# Reshaping a Nanobody Against Bacterial Thymidylate Synthase

The target is thymidylate synthase from bacteria, an enzyme that makes a building block of DNA. The stretch used here may be only one domain of it. The binder is a nanobody, a single antibody domain that grips mostly with three loops, CDR1 to CDR3. Everything below, structures and outcomes alike, was computed by a structure prediction model, and no experiment has tested it.

Target sequence: MEVTNLLVFTERKQLREWFEKYHLSEKCCWVACNRSKTPKPDTLPYIEIVEEALCFGWIDSMVKKLSDGRLAQRLSPRKKGSHWTELNKERCRQLEERGLMTDSGRMALR

Starting nanobody: EVQLVESGGGLVQAGGSLRLSCAASGFTISTGIMYWYRQAPGKEREWVAAIRDNGSTNYADSVKGRFTISRDNSKNTVYLQMNSLKPEDTAVYYCNVLKLKRFIVVGEYWGQGTQVTVSS

Residues are numbered sequentially along each chain. The target's site mixes two kinds of surface. A greasy strand, Leu6 to Val8, lies near the helix residues Trp18 and Tyr22. Around it are polar loops carrying Asp42, Ser67 and Asp68, with Arg70 on a neighboring strand.

In the starting model, the binder's CDR3 ran along the greasy strand. Its Val105 and Phe103 made backbone hydrogen bonds with the target's Leu6 and Val8. Tyr35 in CDR1 and Arg52 in CDR2 held the target's Asp42, while Glu108, late in CDR3, bonded to Ser67 but sat close to Asp68, which is also negative.

Each trial made two swaps in the best design so far. Swaps were carried forward only when the new design was predicted to be better.

## Trial 1: R102L and V105P

The R102L and V105P variant showed much reduced predicted binding to the target, so neither swap was kept. Binder Arg102 had hydrogen-bonded to the target's Tyr22, and Val105 had paired with Leu6 through its backbone while packing against it. The model could not place the new pair reliably. A likely reason is that leucine cannot replace arginine's hydrogen bond, and proline is poorly suited to backbone pairing.

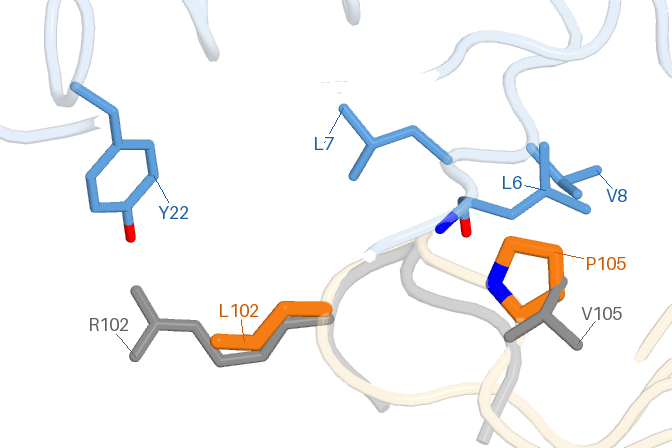
Binder swaps R102L and V105P beside target residues Leu6, Leu7, Val8 and Tyr22, with the old side chains in gray, the new in orange and the target in blue. In every panel, a dashed line is a polar contact in that particular model; the text follows the consensus of the predictions, so the two can differ.

## Trial 2: R52Y and L100V

R52Y and L100V on the target: probable impairment, and a large one by prediction. The best design so far stayed as it was. Arg52 in CDR2 had formed a salt bridge with the target's Asp42, and Leu100 in CDR3 had packed on Val8. No dependable placement emerged for the variant. Tyrosine is uncharged, so the lost salt bridge may have mattered, though the trial cannot separate that from the trimmed Leu100.

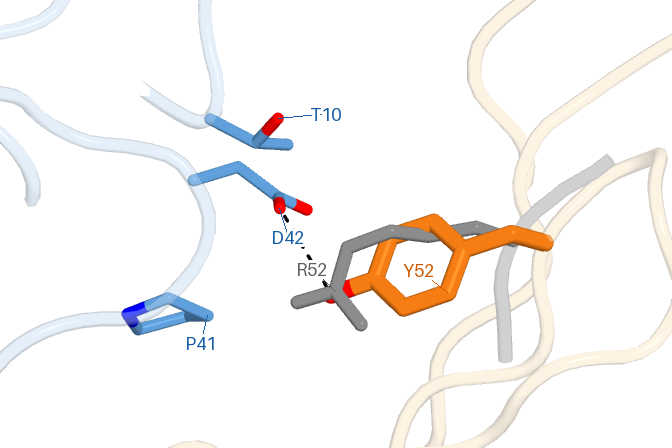
Binder swap R52Y near target residues Thr10, Pro41 and Asp42.

## Trial 3: F103Y and V105F

The modeled complex suggests that F103Y with V105F, versus the best design so far, loosens binding to the target. The swaps were dropped. Both positions kept their listed contacts: Tyr103 still paired with the target's Val8 and packed on Phe9 and Gln14, and Phe105 still paired with and packed on Leu6. The one recorded loss was next door, where binder Ile104 no longer packed on Leu7. The bulkier residue at 105 may have disturbed that neighbor, but the contacts explain little else.

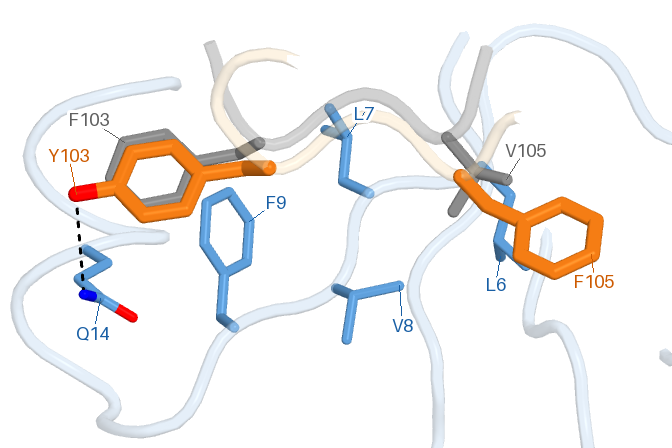
Binder swaps F103Y and V105F near target residues Leu6, Leu7, Val8, Phe9 and Gln14.

## Trial 4: L98V and F103L

The L98V and F103L variant showed much reduced predicted binding to the target, and the earlier design was retained. Binder Leu98 had made only marginal contact with the target's Val8 and Arg70. Phe103 had done more, pairing with Val8 and packing on Phe9 and Gln14. The variant's position on the target came out uncertain. Leucine is greasy but lacks an aromatic ring, which may be part of the loss.

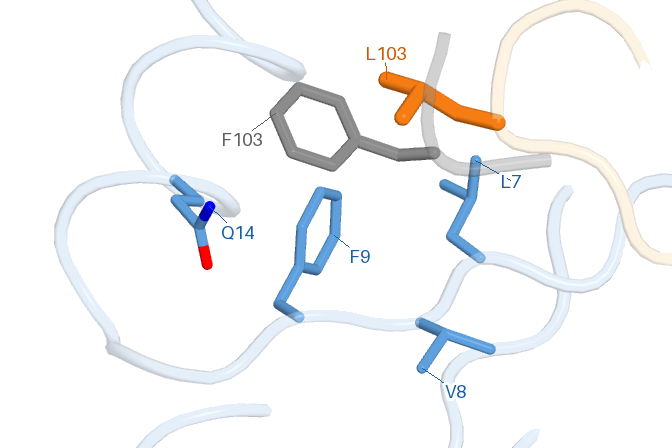
Binder swap F103L near target residues Leu7, Val8, Phe9 and Gln14.

## Trial 5: Y35K and I104V

Y35K and I104V on the target: probable impairment, again predicted to be large. Neither was carried forward. Tyr35 had packed on the target's Pro41 and Asp42 and hydrogen-bonded to both Asp42 and Arg70. Ile104 had packed on Asn5 and Leu7. The model lost its certainty about how the variant docks. Lysine could suit Asp42, but its positive charge would be unwelcome near Arg70, a plausible source of trouble.

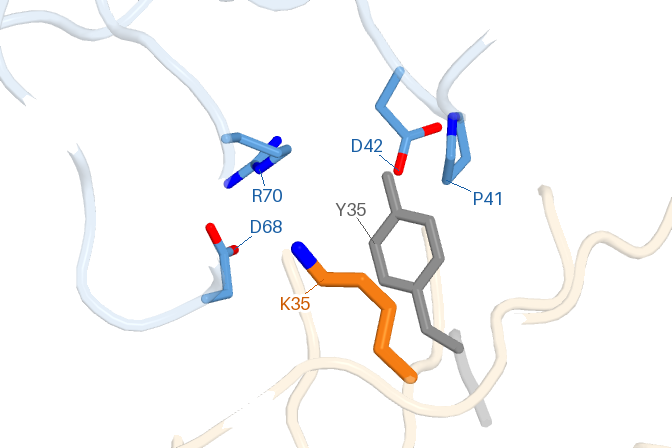
Binder swap Y35K near target residues Pro41, Asp42, Asp68 and Arg70.

## Trial 6: L98Q and V105W

The modeled complex suggests that L98Q with V105W, versus the best design so far, loosens binding to the target. The swaps were set aside. Each made new contacts: Gln98 hydrogen-bonded to the target's Asp68 and Arg70, and Trp105 kept its pairing with Leu6 while also packing on Val8. Elsewhere, binder Tyr35 lost its bond to Arg70 and its packing on Asp42, and Ile104 lost Asn5. Perhaps the large tryptophan, the new polar contacts, or both came at the expense of those neighbors.

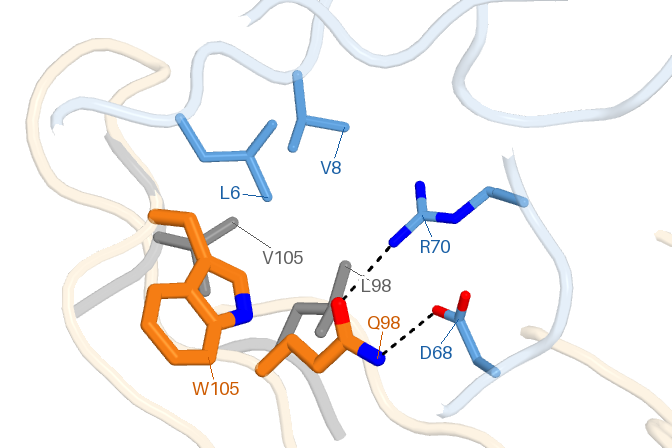
Binder swaps L98Q and V105W near target residues Leu6, Val8, Asp68 and Arg70.

## Trial 7: Y35D and E108Q

The Y35D and E108Q variant showed much reduced predicted binding to the target, so the best design so far did not change. Tyr35 had its contacts with the target's Pro41, Asp42 and Arg70, and Glu108 had bonded to Ser67 near the like-charged Asp68. The new complex could not be modeled with confidence. Glutamine removes one charge clash, but aspartate at 35 may create another against Asp42, and it gives up the aromatic ring.

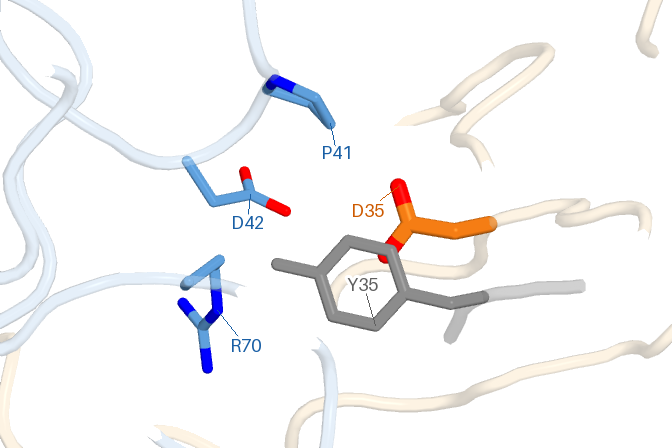
Binder swap Y35D near target residues Pro41, Asp42 and Arg70.

## Trial 8: F103H and I104A

F103H and I104A on the target: probable improvement, by prediction. Both swaps were carried forward. His103 kept the backbone pairing with the target's Val8 and the packing on Phe9 and Gln14, and its side chain added a hydrogen bond to Val8's backbone. Ala104 touched Asn5, Leu6 and Leu7 only lightly, where isoleucine had packed on Asn5 and Leu7. The extra polar contact may have outweighed the lost bulk, but the swaps came together and cannot be credited separately.

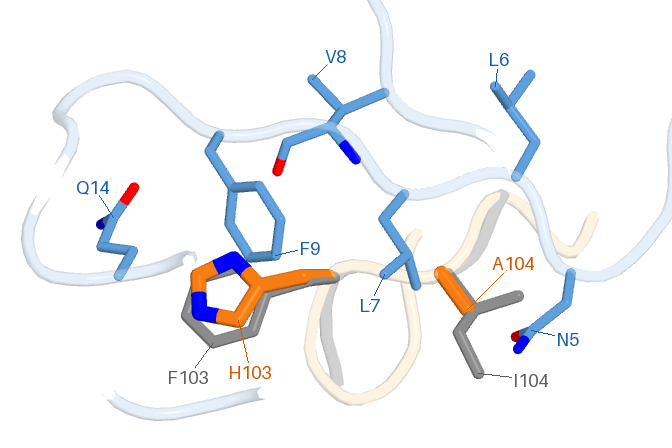
Binder swaps F103H and I104A near target residues Asn5, Leu6, Leu7, Val8, Phe9 and Gln14.

## Trial 9: A50P and R52I

The modeled complex suggests that A50P with R52I, versus the best design so far, greatly loosens binding to the target. Neither was kept. Binder Ala50 had only grazed the target's Asp42, whereas Arg52 had packed on Thr10 and Asp42 and formed a salt bridge with the latter. The variant had no trustworthy placement. Isoleucine cannot answer Asp42's charge, which probably contributed, though a proline in CDR2 is a second suspect.

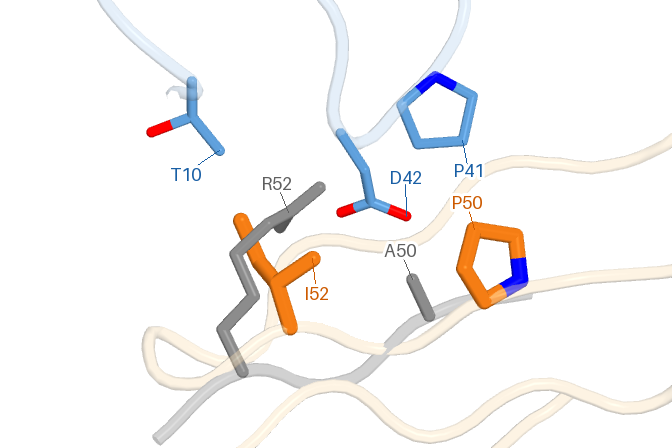
Binder swaps A50P and R52I near target residues Thr10, Pro41 and Asp42.

## Trial 10: Y35I and H103P

The Y35I and H103P variant showed much reduced predicted binding to the target, and both swaps were dropped. Tyr35 had bonded to the target's Asp42 and Arg70, and His103 had bonded to Val8 through both backbone and side chain. The model settled on no clear arrangement for the new pair. Isoleucine and proline have no side-chain groups for hydrogen bonding, so polar contacts at both positions were probably lost.

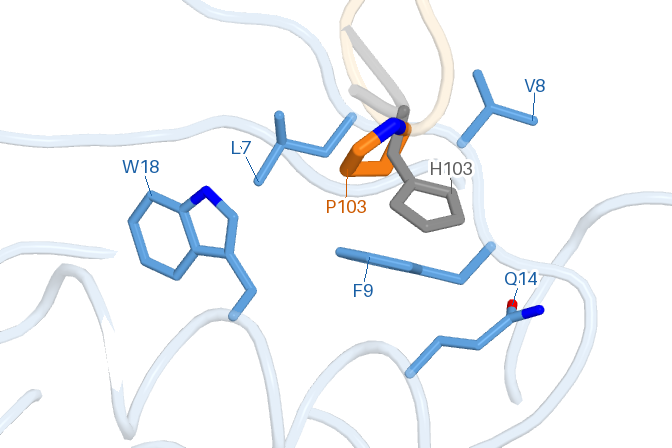
Binder swap H103P near target residues Leu7, Val8, Phe9, Gln14 and Trp18.

## Trial 11: Y35F and L100F

Y35F and L100F on the target: probable impairment, predicted to be large. The best design so far carried on unchanged. Phenylalanine at 35 keeps tyrosine's ring but loses its hydroxyl, and with it any side-chain hydrogen bond to the target's Asp42 or Arg70. That is a reasonable explanation, but not an isolated one. Leu100, which had packed on Val8, also became bulkier, and the resulting pose was unreliable.

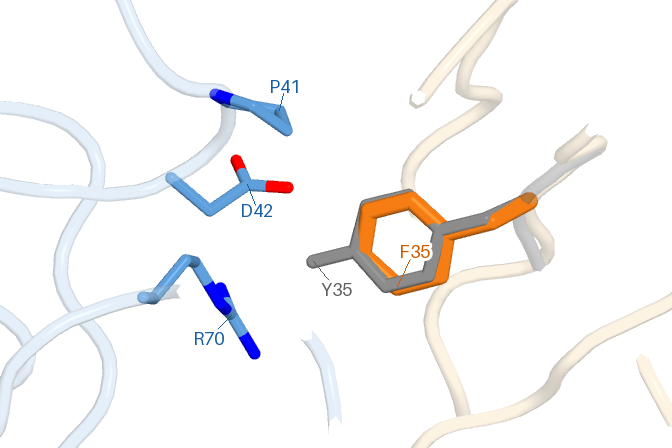
Binder swap Y35F near target residues Pro41, Asp42 and Arg70.

## Trial 12: N96S and E108P

The modeled complex suggests that N96S with E108P, versus the best design so far, tightens binding to the target. Both swaps were carried forward. Residue 96 had no lasting contact with the target before or after. At 108, glutamate's bond to Ser67 gave way to proline packing on Asp68. Nearby, His103 left Val8 and Phe9 and packed on Tyr22, Ala104 packed on Asn5, and Val105 added Val8. Removing a negative charge beside Asp68 may have helped, although N96S was not tested apart.

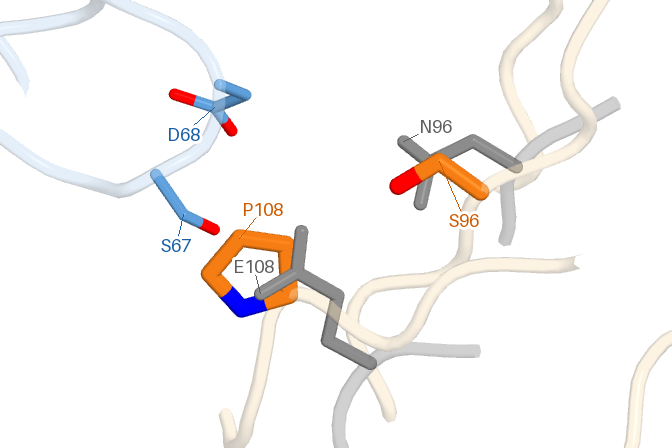
Binder swaps N96S and E108P near target residues Ser67 and Asp68.

## Trial 13: D53P and H103F

The D53P and H103F variant showed much reduced predicted binding to the target, so neither swap was retained. Binder Asp53, in CDR2, had no lasting contact with the target. His103 now hydrogen-bonded to Asn5 and Trp18 and packed on Trp18 and Tyr22. Confidence in the docked arrangement collapsed. Phenylalanine cannot make those hydrogen bonds, but the contacts do not show which swap did the damage.

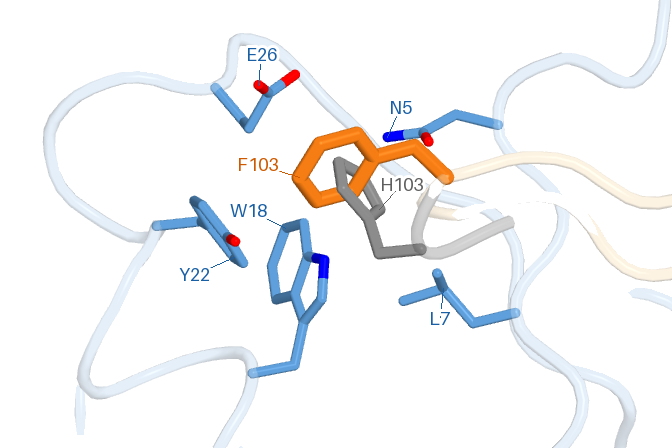
Binder swap H103F near target residues Asn5, Leu7, Trp18, Tyr22 and Glu26.

## Trial 14: A104P and P108L

A104P and P108L on the target: probable impairment, by prediction. The best design so far stood. Leu108 still packed on the target's Asp68, but Pro104 lost Asn5 and merely brushed Glu2. The whole pose shifted. Binder Val105 lost both its backbone bond to Leu6 and its packing there, and His103 left Tyr22. New contacts from Tyr37 to Asp68, and from Leu98 and Leu100 to Leu6, did not make up for this. Proline's stiffness at 104 may have upset the neighboring strand contact.

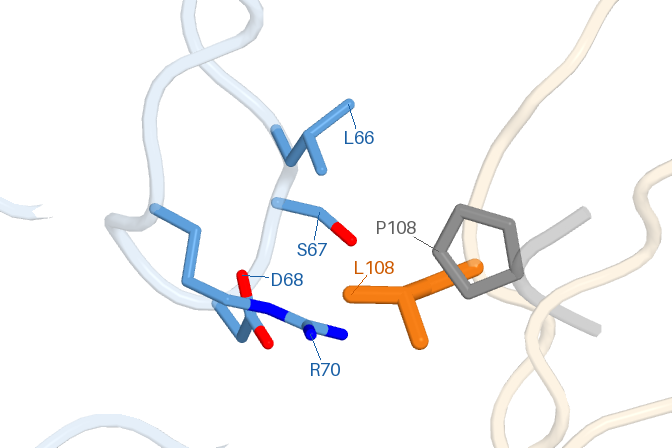
Binder swap P108L near target residues Leu66, Ser67, Asp68 and Arg70.

## Trial 15: Y35R and L98R

The modeled complex suggests that Y35R with L98R, versus the best design so far, greatly loosens binding to the target. Both were discarded. Tyr35 had packed on the target's Pro41, Asp42 and Arg70 and bonded to the last two, while Leu98 had packed on Val8. The variant could not be docked convincingly. Two added positive charges near the target's Arg70 are a likely handicap, even with Asp42 close by.

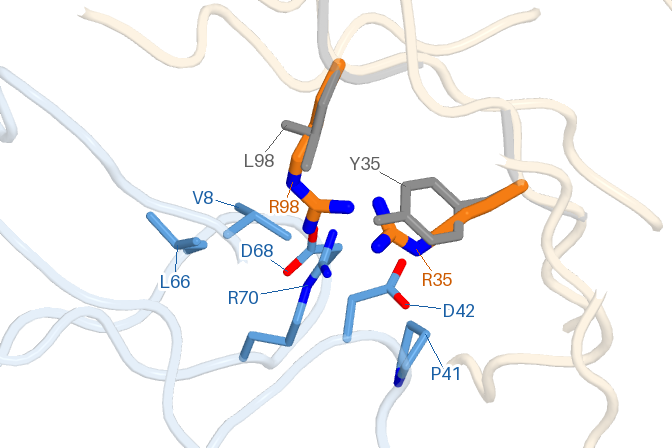
Binder swaps Y35R and L98R near target residues Val8, Pro41, Asp42, Leu66, Asp68 and Arg70.

## Trial 16: L100T and H103F

The L100T and H103F variant showed improved predicted binding to the target, and both swaps were carried forward. Residue 100 had no lasting target contact before or after. Phe103 gave up histidine's hydrogen bonds to Asn5 and Trp18 but packed on Asn5, Leu7, Trp18, Tyr22 and Glu26. Ala104 also gained Leu6. A greasy aromatic ring seems to suit this pocket, though L100T may have contributed. The same H103F swap had failed beside D53P, so its partner matters.

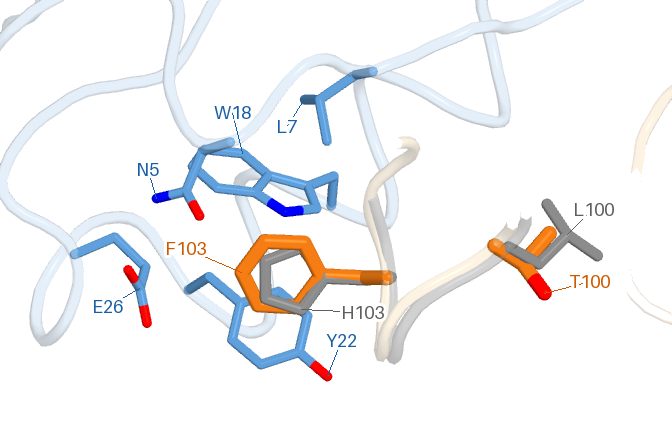
Binder swaps L100T and H103F near target residues Asn5, Leu7, Trp18, Tyr22 and Glu26.

## Trial 17: R52H and F103Y

R52H and F103Y on the target: probable impairment, predicted to be large. Neither swap was kept. His52 replaced arginine's salt bridge to the target's Asp42 with a hydrogen bond and lost the packing on Thr10. Tyr103 kept only a faint touch on Asn5, and Ala104 lost Leu6 as the pose shifted. Tyrosine's added hydroxyl may fit poorly among greasy neighbors, but the change at 52 could equally have moved the binder.

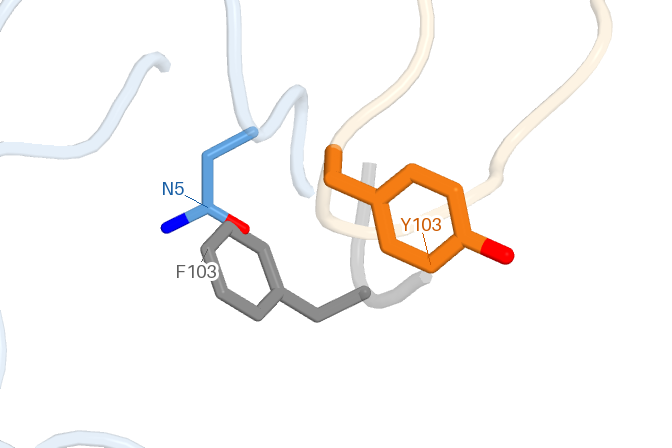
Binder swap F103Y near target residue Asn5.

## Trial 18: L98E and F103G

The modeled complex suggests that L98E with F103G, versus the best design so far, greatly loosens binding to the target. The swaps were rejected. Leu98 had touched the target's Val8 and Arg70 lightly, while Phe103 had packed on five target residues. The model offered no firm pose for the variant. Glycine has no side chain to fill the space phenylalanine occupied, which probably accounts for part of the loss.

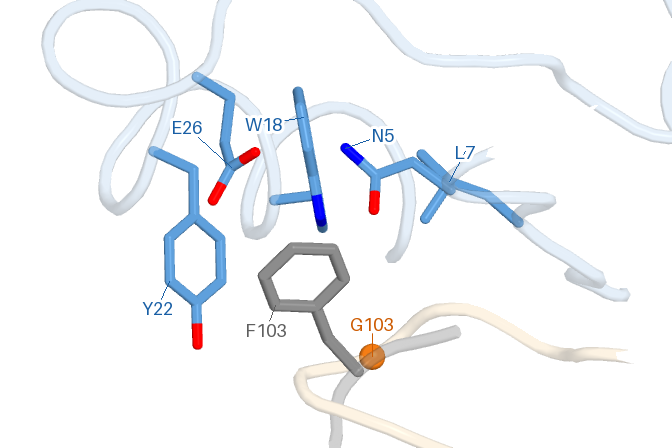
Binder swap F103G near target residues Asn5, Leu7, Trp18, Tyr22 and Glu26.

## Trial 19: V105W and P108Q

The V105W and P108Q variant showed much reduced predicted binding to the target, so the best design so far was kept. Gln108 hydrogen-bonded to the target's Ser67 and Asp68 and still packed on Asp68. Trp105, however, lost valine's backbone pairing and packing with Leu6 and packed on Val3 instead. Ala104 lost Asn5 and Leu6. Tryptophan's size is a plausible cause, and the added polar bonds did not compensate.

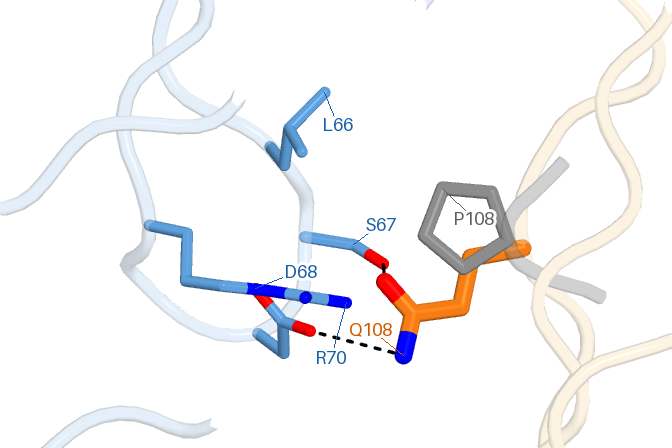
Binder swap P108Q near target residues Leu66, Ser67, Asp68 and Arg70.

## The best design overall

The design from trial 16 finished as the overall best, predicted to be far better than the starting nanobody, with a confidently modeled interface. It differs from the start by N96S, L100T, I104A and E108P. Position 103 went from phenylalanine to histidine and back again.

Final nanobody: EVQLVESGGGLVQAGGSLRLSCAASGFTISTGIMYWYRQAPGKEREWVAAIRDNGSTNYADSVKGRFTISRDNSKNTVYLQMNSLKPEDTAVYYCSVLKTKRFAVVGPYWGQGTQVTVSS

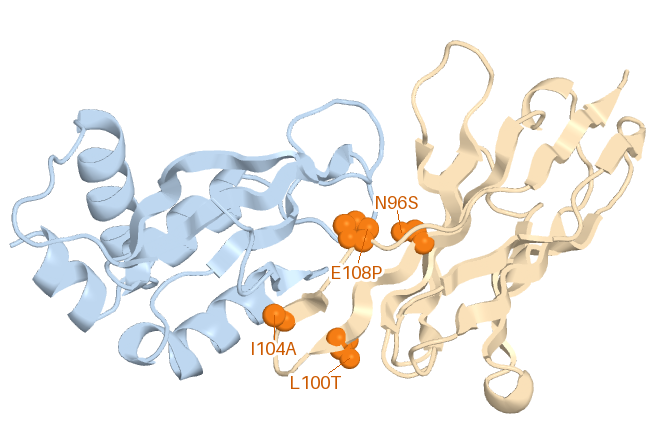
The whole final complex, with the target in pale blue, the binder in pale orange and the side chains that differ from the start as orange spheres.

## What this target wants from a binder

The predictions favor a binder that meets the polar loops and the greasy strand with different chemistry. At 35, they favor tyrosine, which packs on the target's Pro41 and bonds to both Asp42 and Arg70. Lysine, aspartate, isoleucine, phenylalanine and arginine all fared far worse there, though always with a second swap. At 52, arginine suits Asp42, and tyrosine, isoleucine and histidine lost out under the same caveat.

In CDR3, position 103 favors a ring that fills the space around Leu7, Trp18 and Tyr22. Phenylalanine ended up there, and histidine served in an earlier pose. Being aromatic is not enough, since tyrosine failed twice, as did leucine, proline and glycine once each. Next to it, small alanine at 104 appeared in every improved design, while valine and proline came with losses. At 105, valine pairs with Leu6, and proline, phenylalanine and tryptophan were all predicted to be worse.

At 108, compact, uncharged proline is favored beside Asp68. Glutamine and leucine did not match it in their pairings. Position 98 is best left as leucine on this evidence, since valine, glutamine, arginine and glutamate all came with losses. Serine at 96 and threonine at 100 arrived with improvements but touch nothing lastingly, so their value is unproven.

What to avoid, then, is extra charge near Asp42 and Arg70, negative charge beside Asp68, oversized residues at 105, and prolines at 50, 53 and 103 to 105. Each warning comes from paired swaps, so each is a lean rather than a rule.